The target is a YCII-related domain-containing protein: MSKFIVMYHARAPYMQMMQEMGATQEDMQAQMQAWMEWAGRCGDVLPEMGGPMVGNLKLTNAGSSASDRNVVGYSILEAENMAGAQAILEDHPHFKLDPSCEIEVHEVMNMPGQG

The starting antibody Fv, numbered sequentially along each chain: VH: QVQLQESGPGLVAPSQSLSITCTVSGFSPYNYMVNWVRQPPGKGLEWLGMIMFGIFFFYNSALKSRLSISKDNSKSQVFLKMNSLHTDDTARYYCARIDIKKTDYWGQGTTVTVSS VL: DIVLTQSPASLSASVGETVTITCRASGNPRKFFAWYQQKQGKSPQLLVYYGSKLADGVPSRFSGSGSGTQYSLKINSLQPDDFGSYYCQHQGASVTFGGGTKLEIK

Predicted starting complex, target first:
Amino acid sequence: MSKFIVMYHARAPYMQMMQEMGATQEDMQAQMQAWMEWAGRCGDVLPEMGGPMVGNLKLTNAGSSASDRNVVGYSILEAENMAGAQAILEDHPHFKLDPSCEIEVHEVMNMPGQG
Amino acid sequence: QVQLQESGPGLVAPSQSLSITCTVSGFSPYNYMVNWVRQPPGKGLEWLGMIMFGIFFFYNSALKSRLSISKDNSKSQVFLKMNSLHTDDTARYYCARIDIKKTDYWGQGTTVTVSS
Amino acid sequence: DIVLTQSPASLSASVGETVTITCRASGNPRKFFAWYQQKQGKSPQLLVYYGSKLADGVPSRFSGSGSGTQYSLKINSLQPDDFGSYYCQHQGASVTFGGGTKLEIK
């Protein structure tokens, strides 16, 4: 089993997108219910459901600026391989929120000396 | 260690507002659901609302016109405000981290009495 | 919102007996179903989550079961420490508690 970092991309943070769409409390509850249903299906292979993120900062040797990567949330998954991680993310509720919503997945390699 | 601690006014007059602070330690509210639950004397548990992932605010539909939940991440605090109090709002108020997987953490609660 | 109808409201039993508390949901909670114990003067404590999984430190004489809209908490070989109130709970976009069951020593 490997760990996978799941990064959720979108044009704006979740709260901003929902406000711009005029989302009602019922719409927000439906979205949260869909995430909880996905998380329930994952069970133990979702050690960290993660959370929404804001304030994307890019740092370089030349200084800092706002990041344009548009990462608005994350999760941590466990799967045998990338194909397994992809299957877990099929029909994920993030895809249904806005056309800009994308999921980026990275496999974590074991570091030397990690048991 | 995960801890939650409620701090509230104790006694409040009817028609006034209630404000309760939940101070949390040992976890980030961005990764969890922080809930408000109350229990009137001798009665059952009533969910009031929650903040999920630090940004989604949900409320008991019967009470939502009187409730607001907010946060201050720099102080690791979550706030409950309830307006237009009646004597039926007398209860012990809890904040709790309710996880969808395997464990919960509850504060010890704070008693609020609504009386003239 | 899912409504939870918990029964019985109160129950008297002796140490060593087996008791069952039931909870009916108005819709399918899809595993997001829990049981709580509350001793007098204390905060609620999680017993069972996902309908059937025991929380950390809960003795195996507690068991949750059920499917669809019908769920039960069974307590085998009651101990003195088991007397108190029990609540079923559903976690969705909103949280719902059952009305509670007061388990008293006979």
């Amino acid at each position: 089993m490997s760990k996978f970092i799941v990064m959720y991309h979108a044009r704006a943070p979740y709260m901003q997108m929902m406000q711009e769409m005029g989302a009602t409390q019922e719409d927000m509850q439906a979205q949260m219910q869909a995430w909880m249903e996905w998380a329930g299906r994952c069970g133990d292979v979702l050690p960290e459901m993660g959370g929404p993120m804001v304030g994307n900062l890019k740092l370089t040797n030349a200084g800092s600026s706002a990041s344009d990567r548009n990462v608005v949330g994350y999760s941590i998954l466990e799967a045998e391989n990338m194909a397994g991680a992809q299957a877990i993310l099929e029909d994920h509720p993030h895809f249904k929120l806005d056309p800009s919503c994308e999921i980026e997945v990275h496999e974590v390699m074991n570091m030397p000396g990690q048991g | 260690q995960v801890q939650l601690q409620e701090s509230g006014p104790g006694l409040v007059a009817p028609s006034q507002s209630l404000s309760i602070t939940c101070t949390v330690s040992g976890f980030s509210p961005y990764n969890y659901m922080v809930n408000w639950v109350r229990q009137p004397p001798g009665k059952g548990l009533e969910w009031l609302g929650m903040i999920m992932f630090g940004i989604f605010f949900f409320y008991n539909s019967a009470l939502k016109s009187r409730l607001s939940i907010s946060k201050d991440n720099s102080k690791s605090q979550v706030f409950l405000k309830m307006n237009s109090l009646h004597t039926d709002d007398t209860a012990r108020y809890y904040c709790a981290r309710i996880d969808i997987k395997k464990t919960d953490y509850w504060g010890q609660g704070t008693t609020v009495t609504v009386s003239s | 919102d899912i409504v939870l109808t918990q029964s019985p409201a109160s129950l008297s039993a002796s140490v060593g007996e087996t008791v069952t508390i039931t909870c009916r949901a108005s819709g399918n909670p899809r595993k997001f179903f829990a049981w709580y114990q509350q001793k007098q003067g204390k905060s609620p404590q999680l017993l069972v989550y996902y309908g059937s999984k025991l929380a950390d430190g809960v003795p195996s004489r507690f068991s949750g079961s059920g499917s669809g809209t019908q769920y039960s908490l069974k307590i085998n070989s009651l101990q003195p420490d088991d007397f108190g109130s029990y609540y079923c709970q559903h976690q969705g976009a909103s949280v719902t508690f059952g009305g509670g069951t007061k388990l008293e020593i006979k």

Every structure here, and every verdict on binding, is computed rather than measured.

## Heavy-chain F56Q

Can glutamine replace heavy-chain Phe56, which rests against target Met15 and Met18? F56Q ranks worse than the starting design, and the mutant has no reliable binding pose. A polar amide is probably a poor substitute for an aromatic ring beside these greasy methionines.

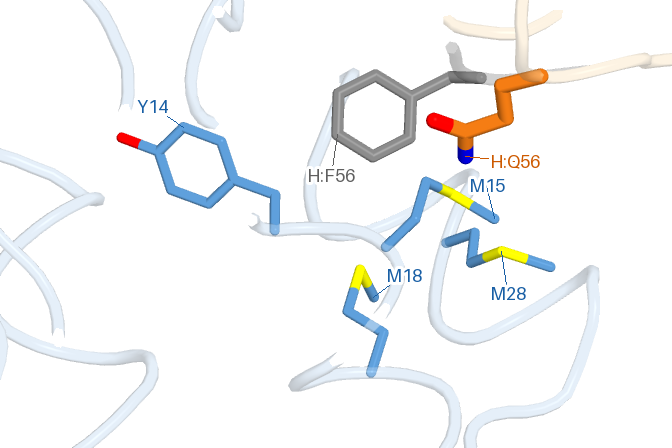
Heavy-chain F56Q, with the old side chain gray, the new one orange, and target residues including Met15 and Met18 blue. Dashes in these pictures mark polar contacts in a single prediction; some don't hold up in repeat predictions, and the text doesn't count them.

## CDR-H2 and CDR-L3 together

What about heavy-chain I55R and F56I with light-chain G92I and S94T? Heavy-chain Ile55 meets target Pro52, next to Phe56 and its methionine partners. Light-chain Gly92 grazes target Met32, Gln33 and Met36, while light-chain Ser94 has no steady partner.

The mutant comes out behind in the prediction, its placement uncertain. Disrupted hydrophobic packing is plausible, but no single substitution can be blamed.

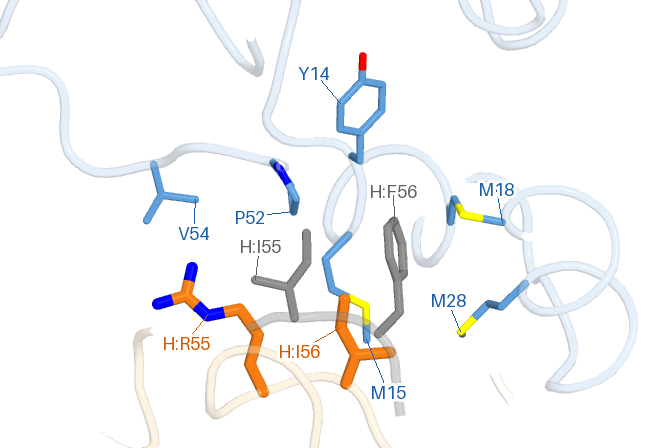
Heavy-chain F56I and I55R near target Met15, Met18 and Pro52.

## Light-chain G92A

Is there room for a methyl group where light-chain Gly92 skims the target helix? G92A is predicted to be harmless but no improvement, so the starting design stays. Alanine only brushes the same target Met32, Gln33 and Met36, apparently adding little.

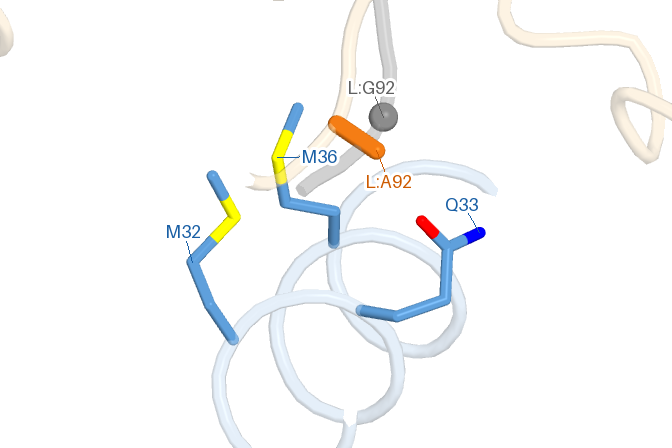
Light-chain G92A beside target Met32, Gln33 and Met36.

## Substitutions in four loops

How do heavy-chain F53R and K101L fare with light-chain F32W and G92S? Heavy-chain Phe53 covers target Gly51 and Pro52, and heavy-chain Lys101 hydrogen-bonds to the backbone of target Gly43 and Leu46. Light-chain Phe32 lies on target Met36 and Gly40, along the helix that light-chain Gly92 skims.

The combination ranks lower. Without a dependable pose, lost ring packing and lost hydrogen bonds are only possible causes.

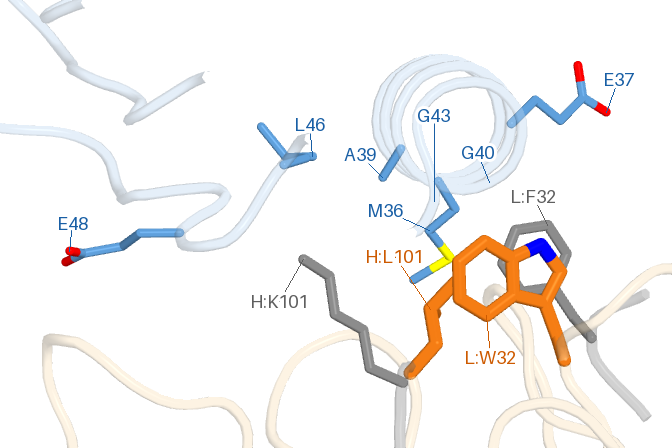
Light-chain F32W and heavy-chain K101L near target Met36, Gly40, Gly43 and Leu46.

## Charges in the heavy chain

What do heavy-chain Y30R, N31R and G54D do? Of these heavy-chain residues, Tyr30 grazes target Gly51 and Pro52, Asn31 grazes target Gly50, Gly51 and Tyr74, and Gly54 has no stable contact.

Predicted affinity rises, making this the best design so far. Neither arginine finds a steady partner, and the aspartate only brushes target Met15. However, the pose shifts, and the backbone of heavy-chain Phe57 gains a hydrogen bond to target Gln25. The benefit may come from that repositioning.

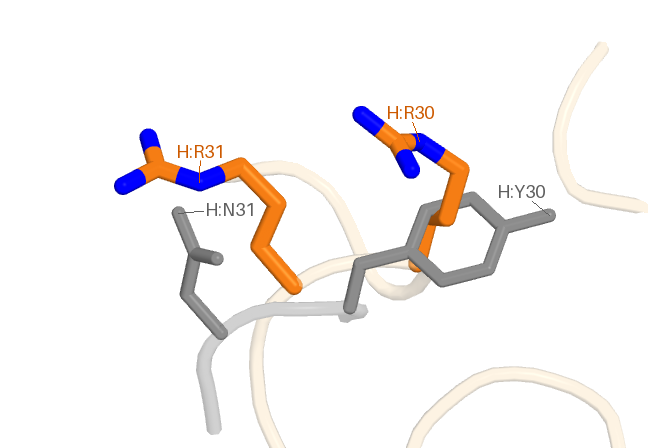
Heavy-chain Y30R and N31R, with the old binder laid onto the new pose and no target residue close enough to draw.

## Along the target helix

Can heavy-chain F58T work with light-chain K31W, Q91I and A93Y? Heavy-chain Phe58 sits against target Met28 and Gln29. In the light chain, Lys31 grazes target Ala39, Gly43 and Leu46, and Gln91 grazes target Met36. Light-chain Ala93 nestles against target Gln29 and Met32, its backbone hydrogen-bonded to target Gln33.

This mutant ranks worse and cannot be placed confidently. Tyrosine may crowd the alanine's site, though any of the substitutions could contribute.

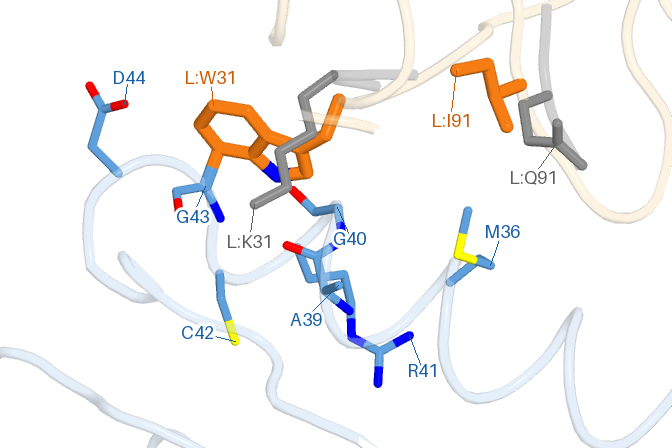
Light-chain K31W and Q91I near target Met36, Ala39 and Gly43.

## Three hydrophobic positions

What follows from heavy-chain M52K and I55L plus light-chain F32W? Heavy-chain Met52 touches target Met32, heavy-chain Ile55 now meets target Met15 and Gln19, and light-chain Phe32 covers target Met36 and Ala39.

Predicted affinity falls sharply, and no trustworthy pose emerges. Burying lysine's charge against a methionine is one suspect, but it is not tested alone.

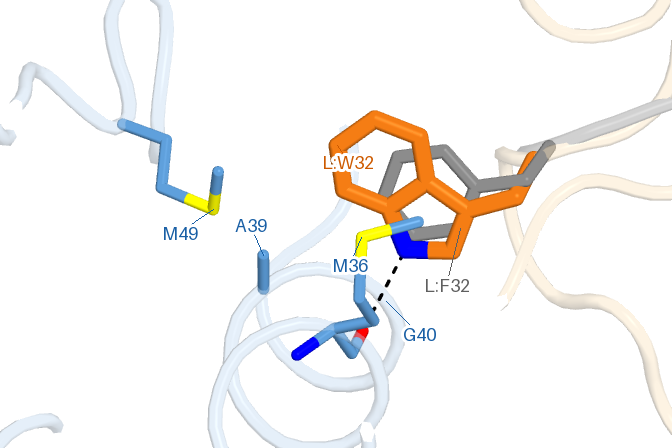
Light-chain F32W beside target Met36, Ala39 and Gly40.

## G92A in the shifted pose

How does light-chain G92A behave now that the glycine skims only target Gln33 and Met36? This time it is predicted to be harmful. Alanine does pack against target Met36, so the contacts do not explain the loss. Tolerance for the methyl group may depend on the pose.

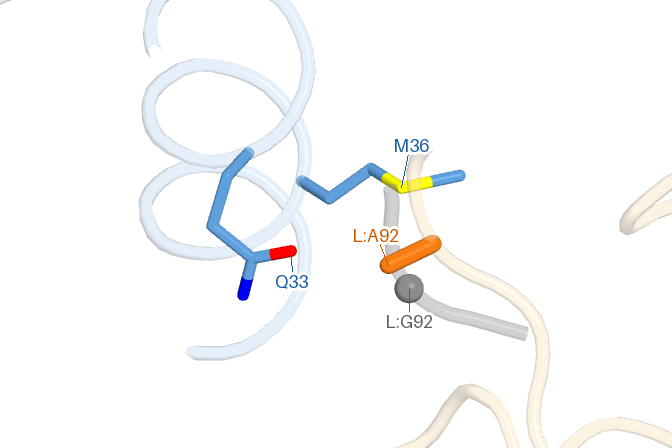
Light-chain G92A beside target Gln33 and Met36.

## Heavy-chain F53Q

Heavy-chain Phe53 lies against target Met15 and Pro52, so what does F53Q do? The mutant ranks far lower, with its binding geometry unresolved. This nonpolar patch probably needs a broad hydrophobic face, which glutamine lacks.

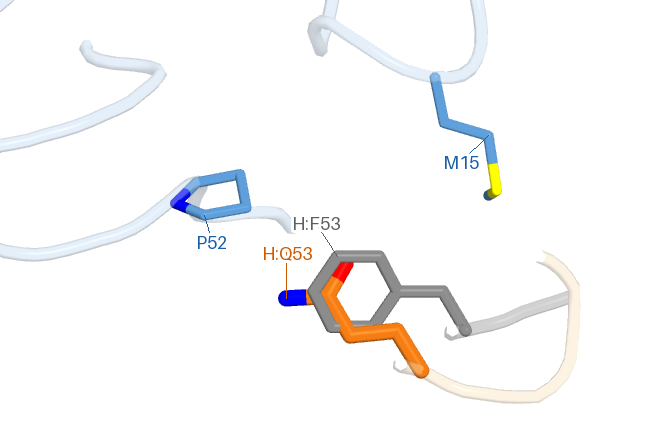
Heavy-chain F53Q beside target Met15 and Pro52.

## Heavy-chain F53W

What if the same ring on target Met15 and Pro52 grows, through heavy-chain F53W? The substitution is predicted to be helpful and joins the best design so far. Tryptophan contacts target Met32 and Pro52, while light-chain Phe32 picks up target Gly40. The larger ring seems to bridge the target's helix and loop while keeping the site hydrophobic.

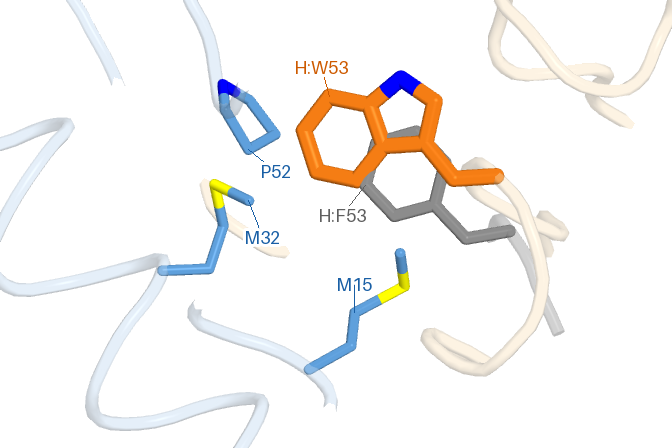
Heavy-chain F53W among target Met15, Met32 and Pro52.

## Around the backbone hydrogen bonds

How about heavy-chain D54W, F56Y and F57I with light-chain A93S? In the heavy chain, Asp54 brushes target Met15, Phe56 meets target Met28, and Phe57 rests on target Gln25 and bonds to it through the backbone. Light-chain Ala93 contacts target Gln29, Met32 and Gln33, retaining its backbone bond.

The mutant comes out far behind in the prediction. No convincing pose is found, so the cause remains open.

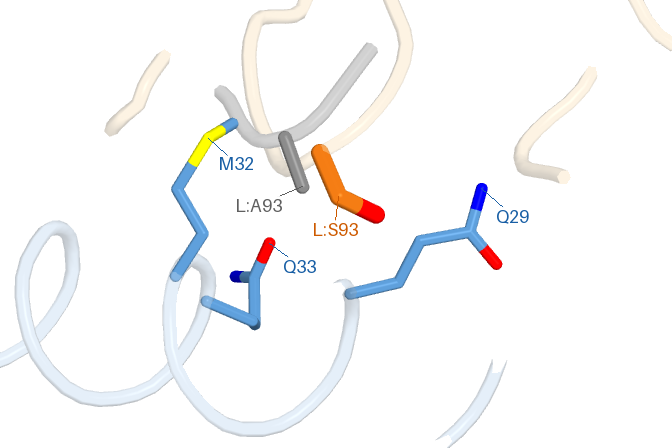
Light-chain A93S beside target Gln29, Met32 and Gln33.

## Heavy-chain F58L

Does heavy-chain Phe58 need its ring to cover target Met28, Gln29 and Met32? F58L ranks higher and is carried forward. Leucine keeps the same partners and heavy-chain Trp53 gains target Met15, although light-chain Ala93 loses its bond to target Gln33. A smaller hydrophobic side chain may let the loop settle differently.

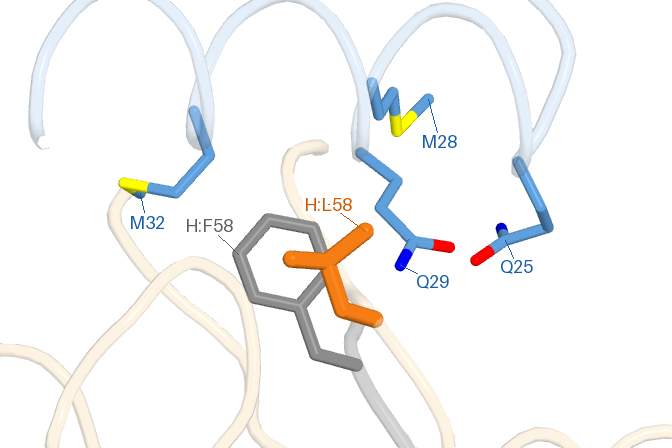
Heavy-chain F58L beside target Met28, Gln29 and Met32.

## A swap in CDR-H3

What happens when heavy-chain I100K and K101I accompany the heavy-chain reversion L58F and light-chain R30K? Heavy-chain Ile100 and Lys101 currently lack steady partners, heavy-chain Leu58 covers target Met28, Gln29 and Met32, and light-chain Arg30 touches target Gly40.

The mutant comes out ahead in the prediction and becomes the best design so far. Heavy-chain Lys100 lies along target Ala39 and Leu46, hydrogen-bonding to the latter's backbone. Heavy-chain Ile101 covers target Met36 and Gly40, the restored phenylalanine keeps leucine's partners, and light-chain Lys30 forms a salt bridge with target Glu37.

The pose also shifts. Heavy-chain Trp53 trades target Met15 for Met49, Gly51 and a bond to the Gly50 backbone. Heavy-chain Ile55 leaves target Gln19, and heavy-chain Lys64 loses its salt bridge with target Glu26. Engaging CDR-H3 plausibly helps, but the credit belongs to the set.

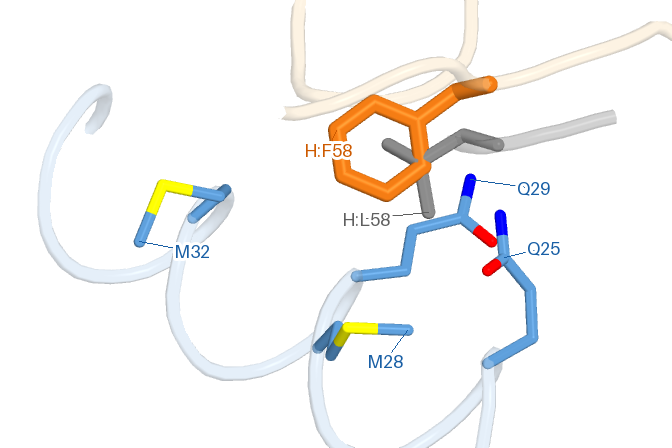
Heavy-chain L58F beside target Met28, Gln29 and Met32.

## Heavy-chain R30T

Does R30T matter, given that heavy-chain Arg30 has no lasting target contact? The mutant ranks about the same, and arginine stays. Threonine finds no partner either, suggesting a tolerant position.

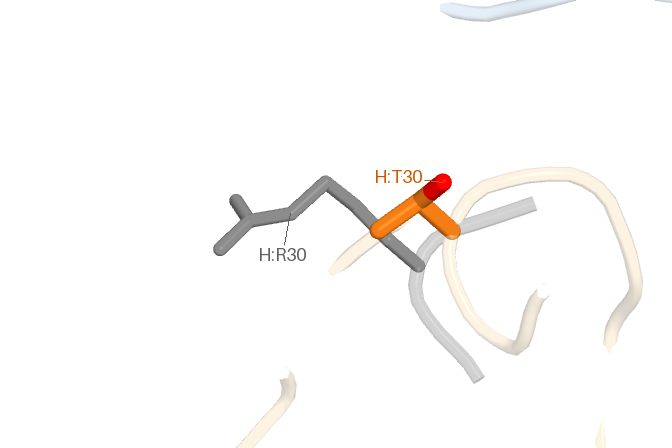
Heavy-chain R30T, with no target residue close enough to draw.

## Rings and polar side chains

What of heavy-chain R31K and F56A with light-chain F32Y and S94N? Heavy-chain Arg31 now pairs with target Glu48, and heavy-chain Phe56 sits among target Met15, Met18, Met28 and Met32. Light-chain Phe32 covers target Glu37 and Gly40, while light-chain Ser94 grazes target Gln29 and Gln33.

Predicted affinity falls. The lysine keeps the salt bridge and the asparagine hydrogen-bonds to target Gln29, but the alanine reaches only target Met32 and the tyrosine only target Glu37. Light-chain Lys30 loses its salt bridge, and light-chain Ala93 loses a backbone bond to target Gln29 and its packing against target Gln33. Vacating the methionine cluster probably contributes.

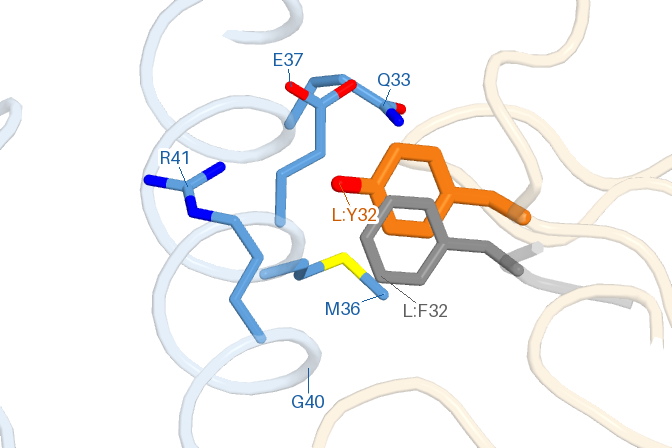
Light-chain F32Y near target Glu37 and Gly40.

## F56Q among the methionines

How does heavy-chain F56Q fare alone, now that target Met15, Met18, Met28 and Met32 surround the ring? It again ranks worse. Glutamine merely brushes target Met15 and Met32, and heavy-chain Trp53 loses target Met49. The cluster appears to need hydrophobic bulk.

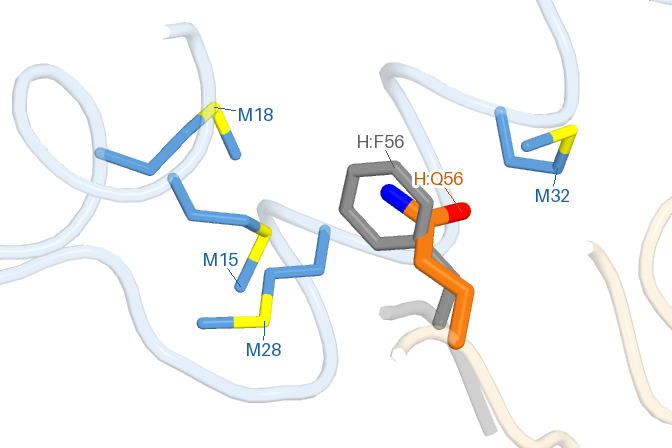
Heavy-chain F56Q among target Met15, Met18, Met28 and Met32.

## F56Q with CDR-L3 substitutions

What if heavy-chain F56Q, in that methionine cluster, comes with light-chain G92A and S94I? The glycine skims target Gln33 and Met36, and the serine skims target Gln29 and Gln33.

Together they are predicted to be harmful. The isoleucine packs against target Gln29 and heavy-chain Met33 gains target Met32, but the glutamine only grazes target Met15 and Met28, and the alanine adds no contact. Heavy-chain Trp53 loses target Met49, light-chain Phe32 loses target Gly40, and light-chain Ala93 loses its bond to target Gln29. The added packing seemingly cannot offset these losses and the missing ring.

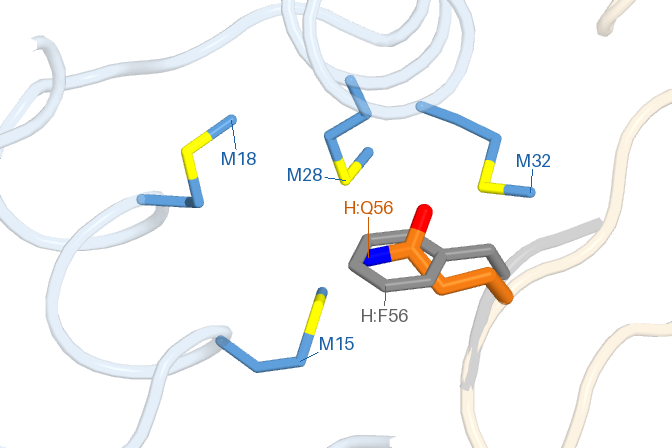
Heavy-chain F56Q beside target Met15, Met18, Met28 and Met32.

## What this target wants

The best design overall ranks far better than the start in the prediction. It carries heavy-chain Y30R, N31R, F53W, G54D, I100K and K101I, plus light-chain R30K: VH: QVQLQESGPGLVAPSQSLSITCTVSGFSPRRYMVNWVRQPPGKGLEWLGMIMWDIFFFYNSALKSRLSISKDNSKSQVFLKMNSLHTDDTARYYCARIDKIKTDYWGQGTTVTVSS VL: DIVLTQSPASLSASVGETVTITCRASGNPKKFFAWYQQKQGKSPQLLVYYGSKLADGVPSRFSGSGSGTQYSLKINSLQPDDFGSYYCQHQGASVTFGGGTKLEIK

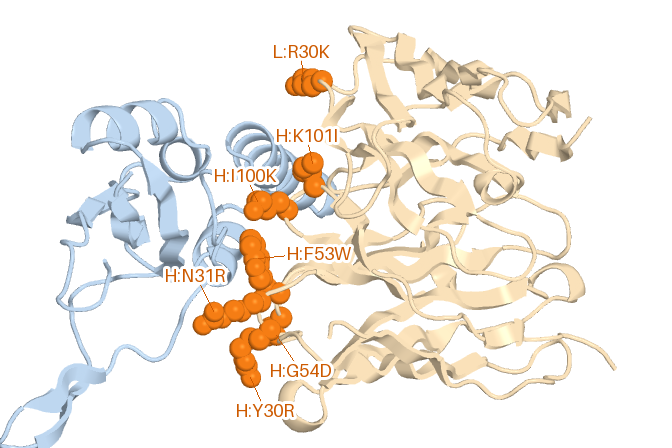
The final complex, with the target pale blue, the binder pale orange and side chains that differ from the start as orange spheres.

The predictions favor a hydrophobic CDR-H2 against the target's methionine-rich face. The clearest evidence is for heavy-chain Trp53, spanning target Met32 and the Met49 to Pro52 loop, and heavy-chain Phe56 in the methionine cluster. Heavy-chain Met52 and Ile55 extend that surface. Heavy-chain position 58 accepts phenylalanine or leucine, with leucine ahead in the only direct comparison.

Other preferences rest on combined substitutions and modelled contacts. These include heavy-chain Lys100 reaching the target Leu46 backbone, heavy-chain Ile101 and light-chain Phe32 covering target Gly40, and positive charges at heavy-chain 31 and light-chain 30 facing target Glu48 and Glu37. Small residues, light-chain Gly92 and Ala93, appear to suit the close approach to the helix.

The predictions disfavor glutamine at heavy-chain 53 or 56, and every mutant that puts a charge at heavy-chain 52, 53 or 55 or enlarges light-chain Phe32 ranks lower, though always alongside other substitutions.